# Mutations in a minibinder against a Tle cognate immunity protein

The target was the Tle cognate immunity protein 4 C-terminal domain-containing protein from Sphingomonadaceae.

Target sequence: MAPDGTTLVHVASGLRFPEEFEGFTRLRERAFDPGGEYIAIGYDRPLGTGDDRIVVRMAVVHIDQMPPRDHYMIMRQATMSHFAAPTIVSEGPATIPTNRRLKAYRGTFTGYRDGKPWRSSLTTVDYGYWSGRMTAAYPESEAAEAEKYLGVLLAEIRAQRPKAPKR

Starting minibinder: NPEDNKLGDSVVPLEIKREGGKLLRIFKVVASRPILDRLAELIMKMLLPHYIFTLPELEFEGSWERISDTVVVVKVREI

Structure prediction before any mutation:
């Protein structure tokens, strides 16, 4: 990945990740291989005036022949493992509002963190060469506000079209 | 053509443990004999980076072991 001012660019796909967007801050990024065929990006956003936040973790991965349901099912239990007493609220095929032709799969969960109820989600998207994965987590008591802000972030990121790497 | 969803249907039961105060996550992979080791390797390549990135204050290692013709155990552990 390469910087372009404060924006981080995933060179292999052309995806762009602003440092700041609508109260979200990109706090972390990592490539897990030299070619950038598995990258991860972390965004956090404060909620209210306390220590509560929306926690967003994204991955962009090349996995040959990985339908979004398979990607979701592999990662579901790992995603849920970060919470105590996790429960699946819903799961199924999903639509990406900014590109309704994309195939995606999504689940939502509830569980506990530090003794407080939390809501989380896992979404996987098939972009062709690239697969996208996104998790989001936030306190249940602030879910309506959190989901509104998440919708804004996801519209920004998912308006982009990742491209297969040029070689 | 549609993948038969065999990868996702290789249900990976999550066993969440702490051993000596450290995290251990155990996943069971069940698949047909011809693809089992490749599937286990693919799942490990997805899981280990997930834990490394989501819990950056900890260190993790991963391993897998085939225990039968149709079963592999994948482990991610805090070191």
């Amino acid at each position: 990945m390469a910087p372009d001012g404060t924006t981080l660019v995933h060179v292999a796909s052309g995806l762009r990740f602003p440092e700041e967007f609508e109260g979200f801050t990109r706090l972390r990024e990592r490539a897990f291989d030299p070619g950038g065929e598995y990258i991860a990006i972390g965004y956090d956003r404060p909620l209210g005036t306390g220590d509560d936040r929306i926690v967003v973790r994204m991955a962009v991965v090349h996995i040959d022949q990985m339908p979004p349901r398979d990607h979701y099912m592999i990662m579901r239990q790992a995603t849920m493992s970060h919470f105590a007493a996790p429960t699946i609220v819903s799961e199924g095929p999903a639509t990406i509002p900014t590109n309704r032709r994309l195939k995606a799969y999504r689940g939502t969960f509830t569980g506990y963190r530090d003794g407080k109820p939390w809501r989380s989600s896992l979404t996987t998207v098939d972009y062709g060469y690239w697969s996208g994965r996104m998790t989001a987590a936030y306190p249940e008591s602030e879910a309506a506000e959190a989901e509104k802000y998440l919708g804004v972030l996801l519209a920004e990121i998912r308006a982009q079209r990742p491209k297969a790497p040029k070689r | 053509n549609p993948e038969d969803n065999k990868l996702g249907d290789s249900v990976v039961p999550l066993e969440i443990k702490r051993e000596g105060g450290k995290l251990l996550r155990i996943f069971k992979v069940v698949a047909s004999r011809p693809i089992l080791d490749r599937l286990a390797e693919l799942i490990m390549k997805m899981l280990l980076p997930h834990y490394i990135f989501t819990l950056p204050e900890l260190e993790f290692e991963g391993s897998w072991e085939r225990i039968s013709d149709t079963v592999v155990v994948v482990k991610v552990r805090e070191i």

All structures and effects on binding are computed estimates, not measurements.

## The binder's helix and second strand

Round 1 made Y51M in the binder's helix, where Tyr51 lay against target Ala78 and His82 and hydrogen-bonded to Ser81. Relative to the starting design, the variant was predicted to bind far more weakly. Met51 held no steady contact, and binder Leu47 and Leu55 lost target Met75 and His82, respectively. A flexible chain apparently could not replace the ring.

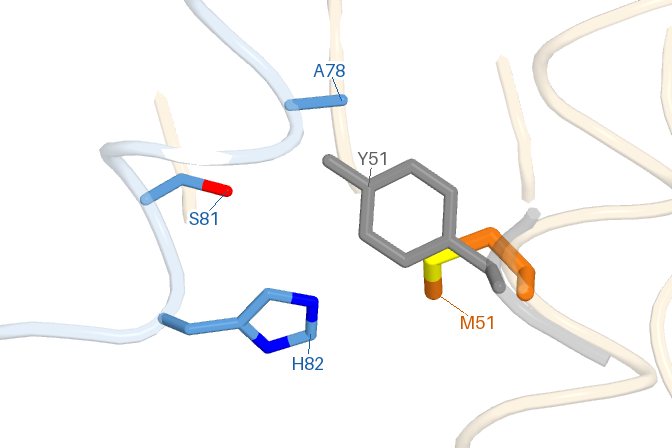
Y51M beside target Ala78, Ser81 and His82, with the old side chain gray, the new one orange and target residues blue. Dashes in these pictures mark polar contacts in a single prediction; the text counts only contacts that most of the models share.

Round 2 combined the strand mutations L14F and F27V with the helix mutations H50R and Y51H. The old residues together covered target Met75, Gln77, Ala78, Ser81 and His82. Predicted binding fell far below that of the parent, the best design so far. The variant could not be placed reliably on the target, and no single mutation could be blamed.

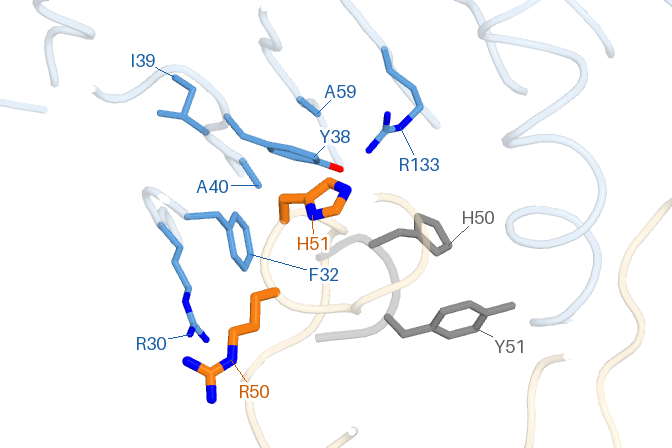
Y51H and H50R, with the variant laid onto the parent's pose, near target residues including Phe32, Tyr38 and Arg133.

Round 3 made R25F in the second strand, where Arg25 touched target Ser81. The variant was expected to bind more tightly and became the parent. Phe25 kept that contact, while binder Phe53 gained target Phe32. The ring may have offered firmer packing than a flexible, charged arginine.

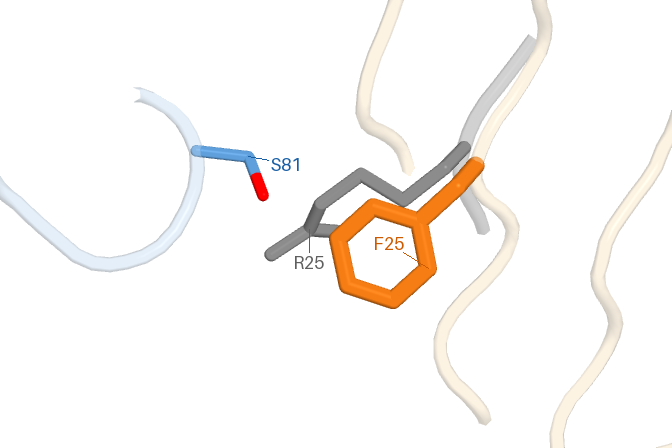
R25F beside target Ser81.

Round 4 combined V11F, F27W, F53N and T54D. Loop residue Val11 grazed target Ile74, Phe27 met target Ala78, and Thr54 hydrogen-bonded to target His82. Phe53 reached from the helix across the target's strands, including Arg28, Arg30, Ala40 and Arg57. Modelled binding weakened greatly. Phe11 gained packing and Asp54 formed a salt bridge with target Arg57, but Trp27 only brushed target Gln77, and Asn53 traded most of the ring's packing for hydrogen bonds. That trade was a plausible cause, though it was not isolated.

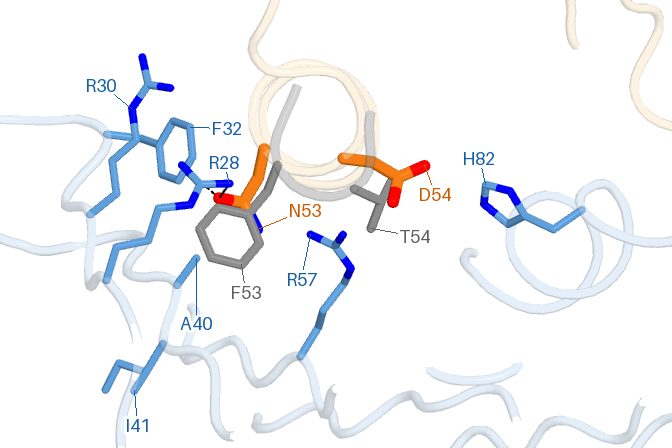
F53N and T54D among target residues including Arg28, Phe32, Arg57 and His82.

## The first strand and N-terminal loop

Round 5 made L14N in the first strand, where Leu14 rested on target Gln77 and Ser81. Variant and parent were predicted to bind about equally, so the parent was kept. Asn14 made no lasting contact, suggesting that this packing contributed little.

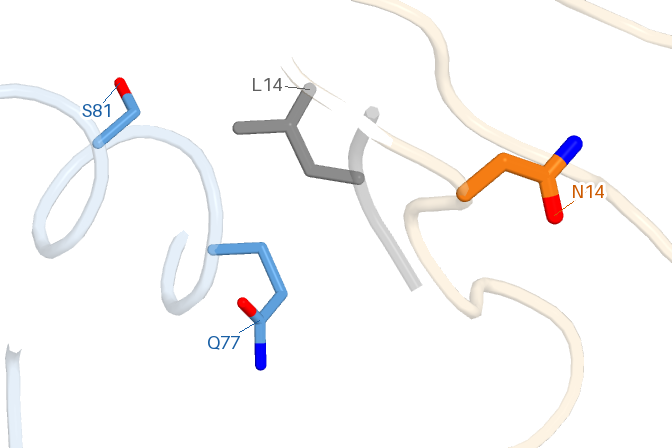
L14N beside target Gln77 and Ser81.

Round 6 made L7V in the N-terminal loop, where Leu7 met target Asp70 through packing and a backbone hydrogen bond. With L7V in place, computed binding stayed level. Val7 merely skimmed Asp70, so the closer contact seemed dispensable.

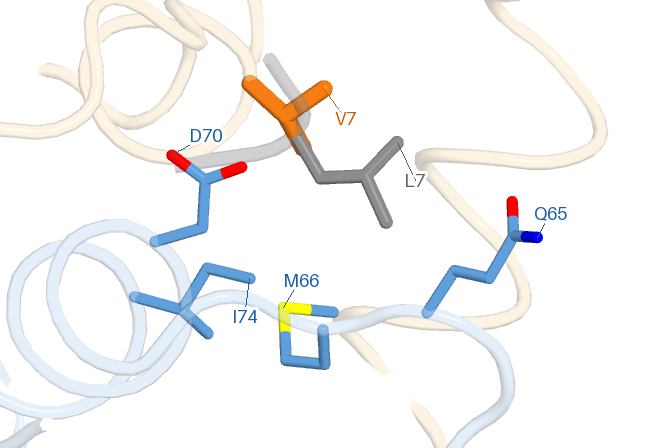
L7V near target Gln65, Met66, Asp70 and Ile74.

Round 7 made N5Q in the same loop, where Asn5 lightly touched target Gln65, Pro67 and Asp70. The variant was expected to bind about as tightly as the parent. Gln5 found no steady partner, but there had probably been little to lose.

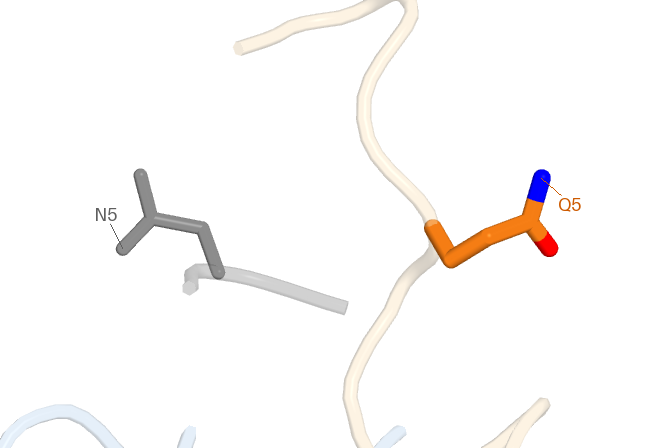
N5Q, with the parent laid onto the new pose and no target residue close enough to draw.

## The helix face opposite target His82

Round 8 made Y51Q, replacing the ring that met target Ala78, Ser81 and His82. Predicted binding weakened sharply. The binder shifted, Gln51 only grazed target Arg30, and the N-terminal loop lost contacts with target Arg69 and Asp70. As with methionine, the missing ring was the likely cause, and a polar amide did not compensate.

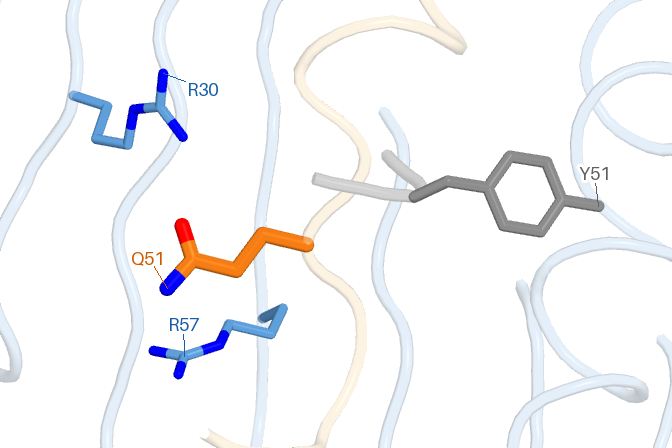
Y51Q near target Arg30 and Arg57, with the parent laid onto the new pose.

Round 9 made H50Y, where His50 lay against target Met75 and Ala78 and hydrogen-bonded to His82. The variant roughly matched the parent in predicted binding and was not retained. Tyr50 preserved those interactions and added packing against His82, so one polar ring apparently stood in for another.

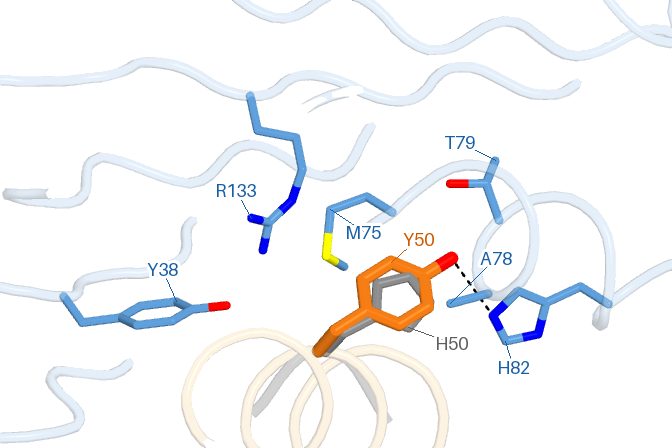
H50Y among target residues including Met75, Ala78 and His82.

## The N-terminal loop and interface margins

Round 10 made G8Y in the loop, where the Gly8 backbone hydrogen-bonded to target Asp70. Computed binding rose, and the variant became the parent. Tyr8 only brushed target Arg69 and Asp70, binder Asp9 lost its salt bridge to Arg69, and binder Leu14 and Phe25 lost target Ser81. The contacts did not explain the gain.

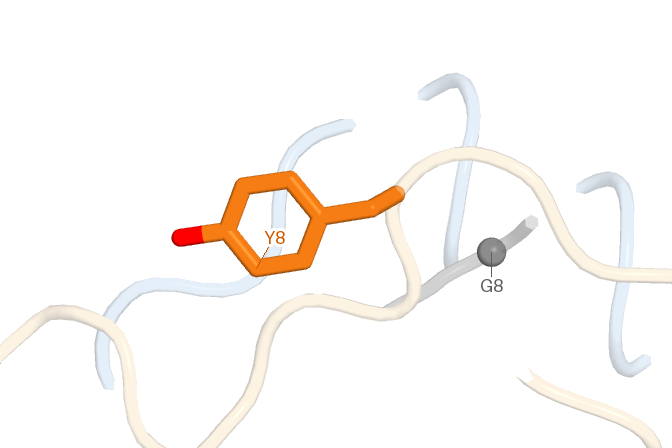
G8Y, with the parent laid onto the new pose and no target residue within drawing range.

Round 11 combined the reversion Y8G with F27H, K45E and P49G. Tyr8 had skimmed target Arg69 and Asp70, and Phe27 rested on target Gln77 and Ala78. In the helix, Lys45 grazed target Tyr38, and Pro49 met target Phe32 and Tyr38. The variant was expected to bind more tightly, and all four mutations were carried forward. His27 kept Ala78, while Gly8, Glu45 and Gly49 made only faint contacts. Binder Asn5 gained target Ile63 and binder Val12 gained target Met73 and Ile74, although Tyr51 lost its hydrogen bond. Better seating of the loop may have helped, but no mutation could be credited alone.

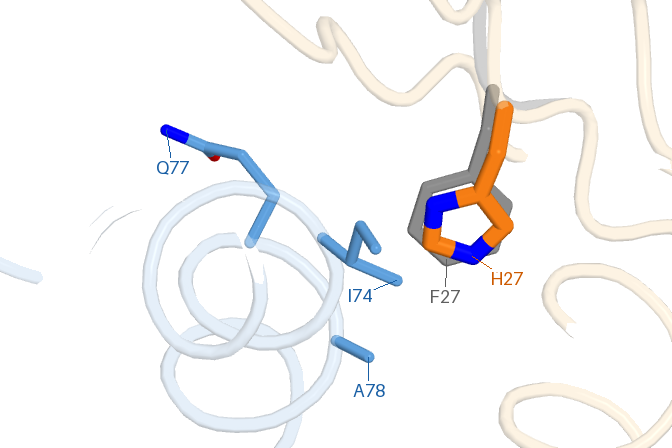
F27H beside target Ile74, Gln77 and Ala78.

## The middle of the helix

Round 12 combined L39I, M46A, L47V and I52T. Leu39 grazed target Met66, and Met46 nestled among target Val61, Ile63 and His71. Leu47 met target Ile74 and Met75, and Ile52 met target Phe32. Modelled binding weakened severely, and no dependable placement emerged. Trimming several hydrophobic side chains at once probably removed too much packing.

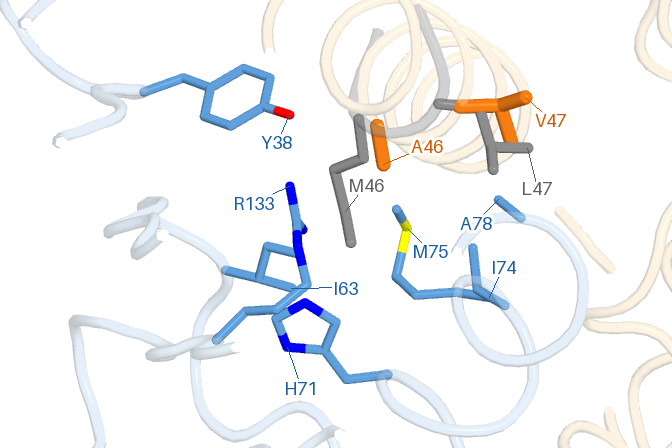
M46A and L47V, with the variant laid onto the parent's pose, near target residues including Ile63, His71, Ile74 and Met75.

Round 13 combined G8R, E45Y, L47I and I52D. Gly8 and Glu45 had only glancing contacts, whereas Leu47 and Ile52 covered target Ile74, Met75 and Phe32. Against the parent, the variant was predicted to bind much more weakly. Arg8 and Tyr45 added no firm contact, Ile47 lost Met75, and the binder's N-terminus loosened. Asp52 kept Phe32 and formed a salt bridge with target Arg30. Poorer hydrophobic fit may have outweighed that pairing, though the effects could not be separated.

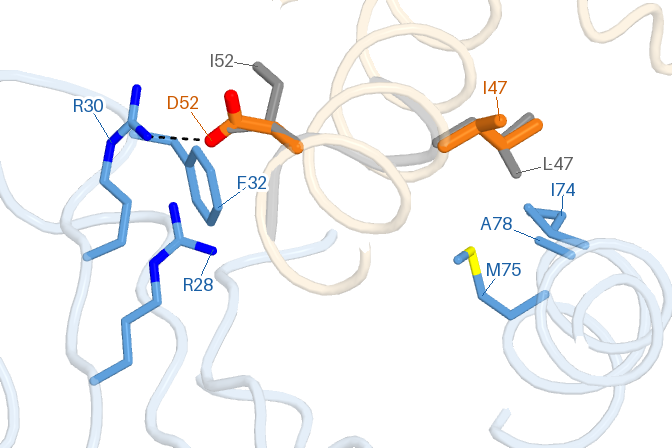
I52D and L47I near target residues including Arg30, Phe32, Ile74 and Met75.

Round 14 combined P2N and S10E in the loop with L42T and M46S in the helix. Pro2 rested on target Gln65, Ser10 and Leu42 made light contacts, and Met46 met target Val61, Ile63 and His71. Predicted binding fell steeply. Thr42 settled against Ile63 and Glu10 brushed target Arg76, but Ser46 kept only the backbone hydrogen bond to target Tyr38, and binder residues 2, 5 and 6 lost contacts. Binder Lys6 also approached the like-charged target Arg69. These changes probably acted together.

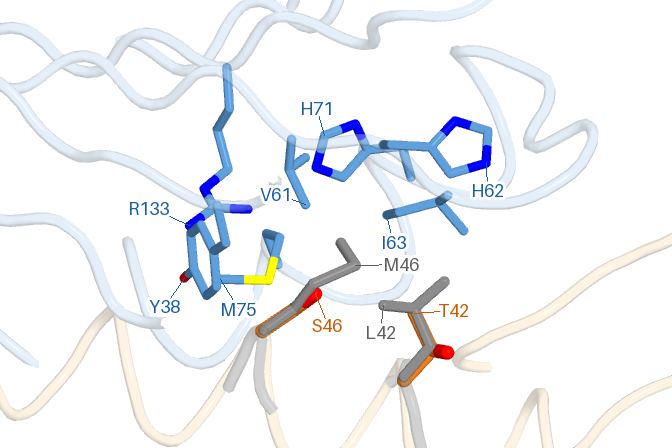
M46S and L42T near target residues including Tyr38, Val61, Ile63 and His71.

Round 15 made M46V alone, shortening the side chain that reached target Val61, Ile63 and His71. The variant was expected to bind about as tightly as the parent, which was kept. Val46 lost that packing but preserved the backbone bond to target Tyr38. Losing methionine's reach was therefore unlikely to explain rounds 12 and 14 by itself.

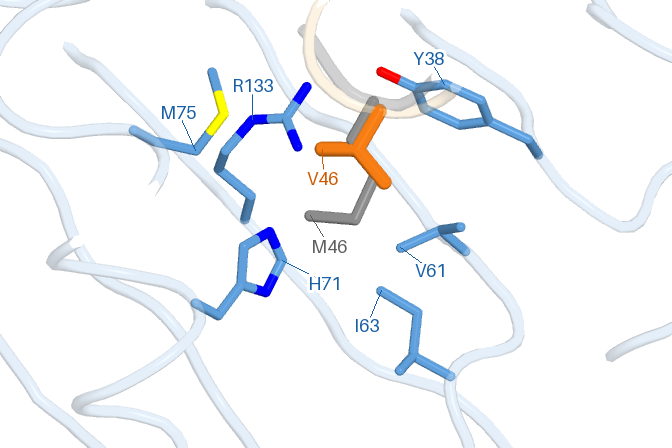
M46V among target residues including Tyr38, Val61, Ile63 and His71.

## The helix C-terminus and following loop

Round 16 made P56Q in the loop after the helix, where Pro56 leaned on target Arg28. Computed binding held steady. Gln56 made the same contact, which apparently did not require proline.

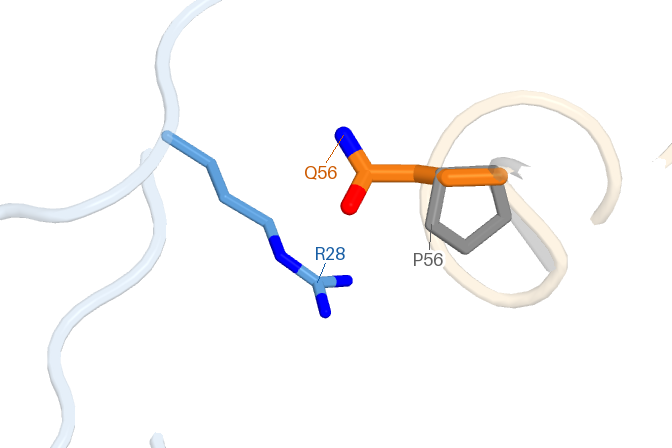
P56Q beside target Arg28.

Round 17 made Y51F, where Tyr51 now rested on target Ala78 without bonding to Ser81. Variant and parent were predicted to bind alike, and the parent was kept. Phe51 met target Ala78 and His82, while binder His27 lost Ala78. Together with Y51M and Y51Q, this suggested that the ring mattered more than its hydroxyl.

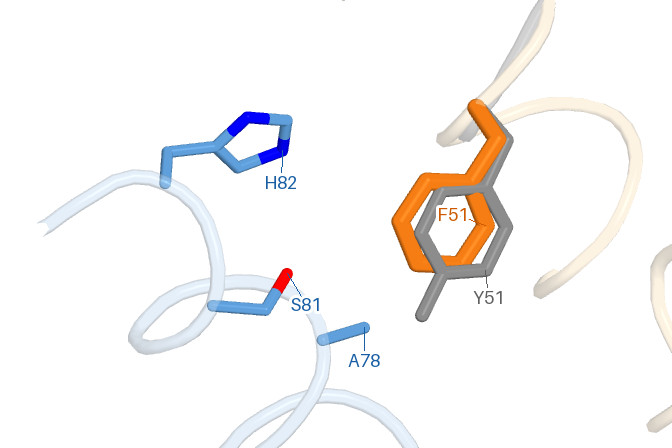
Y51F beside target Ala78, Ser81 and His82.

## The whole interface

The best design came from round 11 and differed from the start by R25F, F27H, K45E and P49G. It was predicted to bind far better than the starting design, with a confidently modelled interface.

Final minibinder: NPEDNKLGDSVVPLEIKREGGKLLFIHKVVASRPILDRLAELIMEMLLGHYIFTLPELEFEGSWERISDTVVVVKVREI

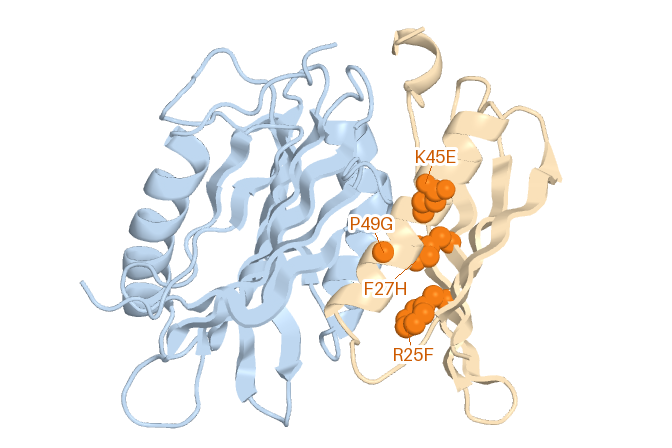
The final complex, with the target pale blue, the binder pale orange and side chains that differ from the start as orange spheres.

The predictions favored a binder helix that presented rings and hydrophobic side chains to the target's helix and strands. The clearest preference was for tyrosine or phenylalanine at binder position 51, against target Ala78. Combined mutations suggested, less firmly, keeping Phe53 across the target's strands, Leu47 on target Ile74 and Met75, and a hydrophobic residue at 52 beside target Phe32. Binder position 50 accepted histidine or tyrosine, 46 accepted methionine or valine, and 25 did better with phenylalanine than arginine. Positions 5, 7, 14 and 56 tolerated the single mutations tried. The predictions disfavored flexible, nonaromatic residues at 51, shrinking several hydrophobic helix residues together, and giving up broad packing for new salt bridges or hydrogen bonds.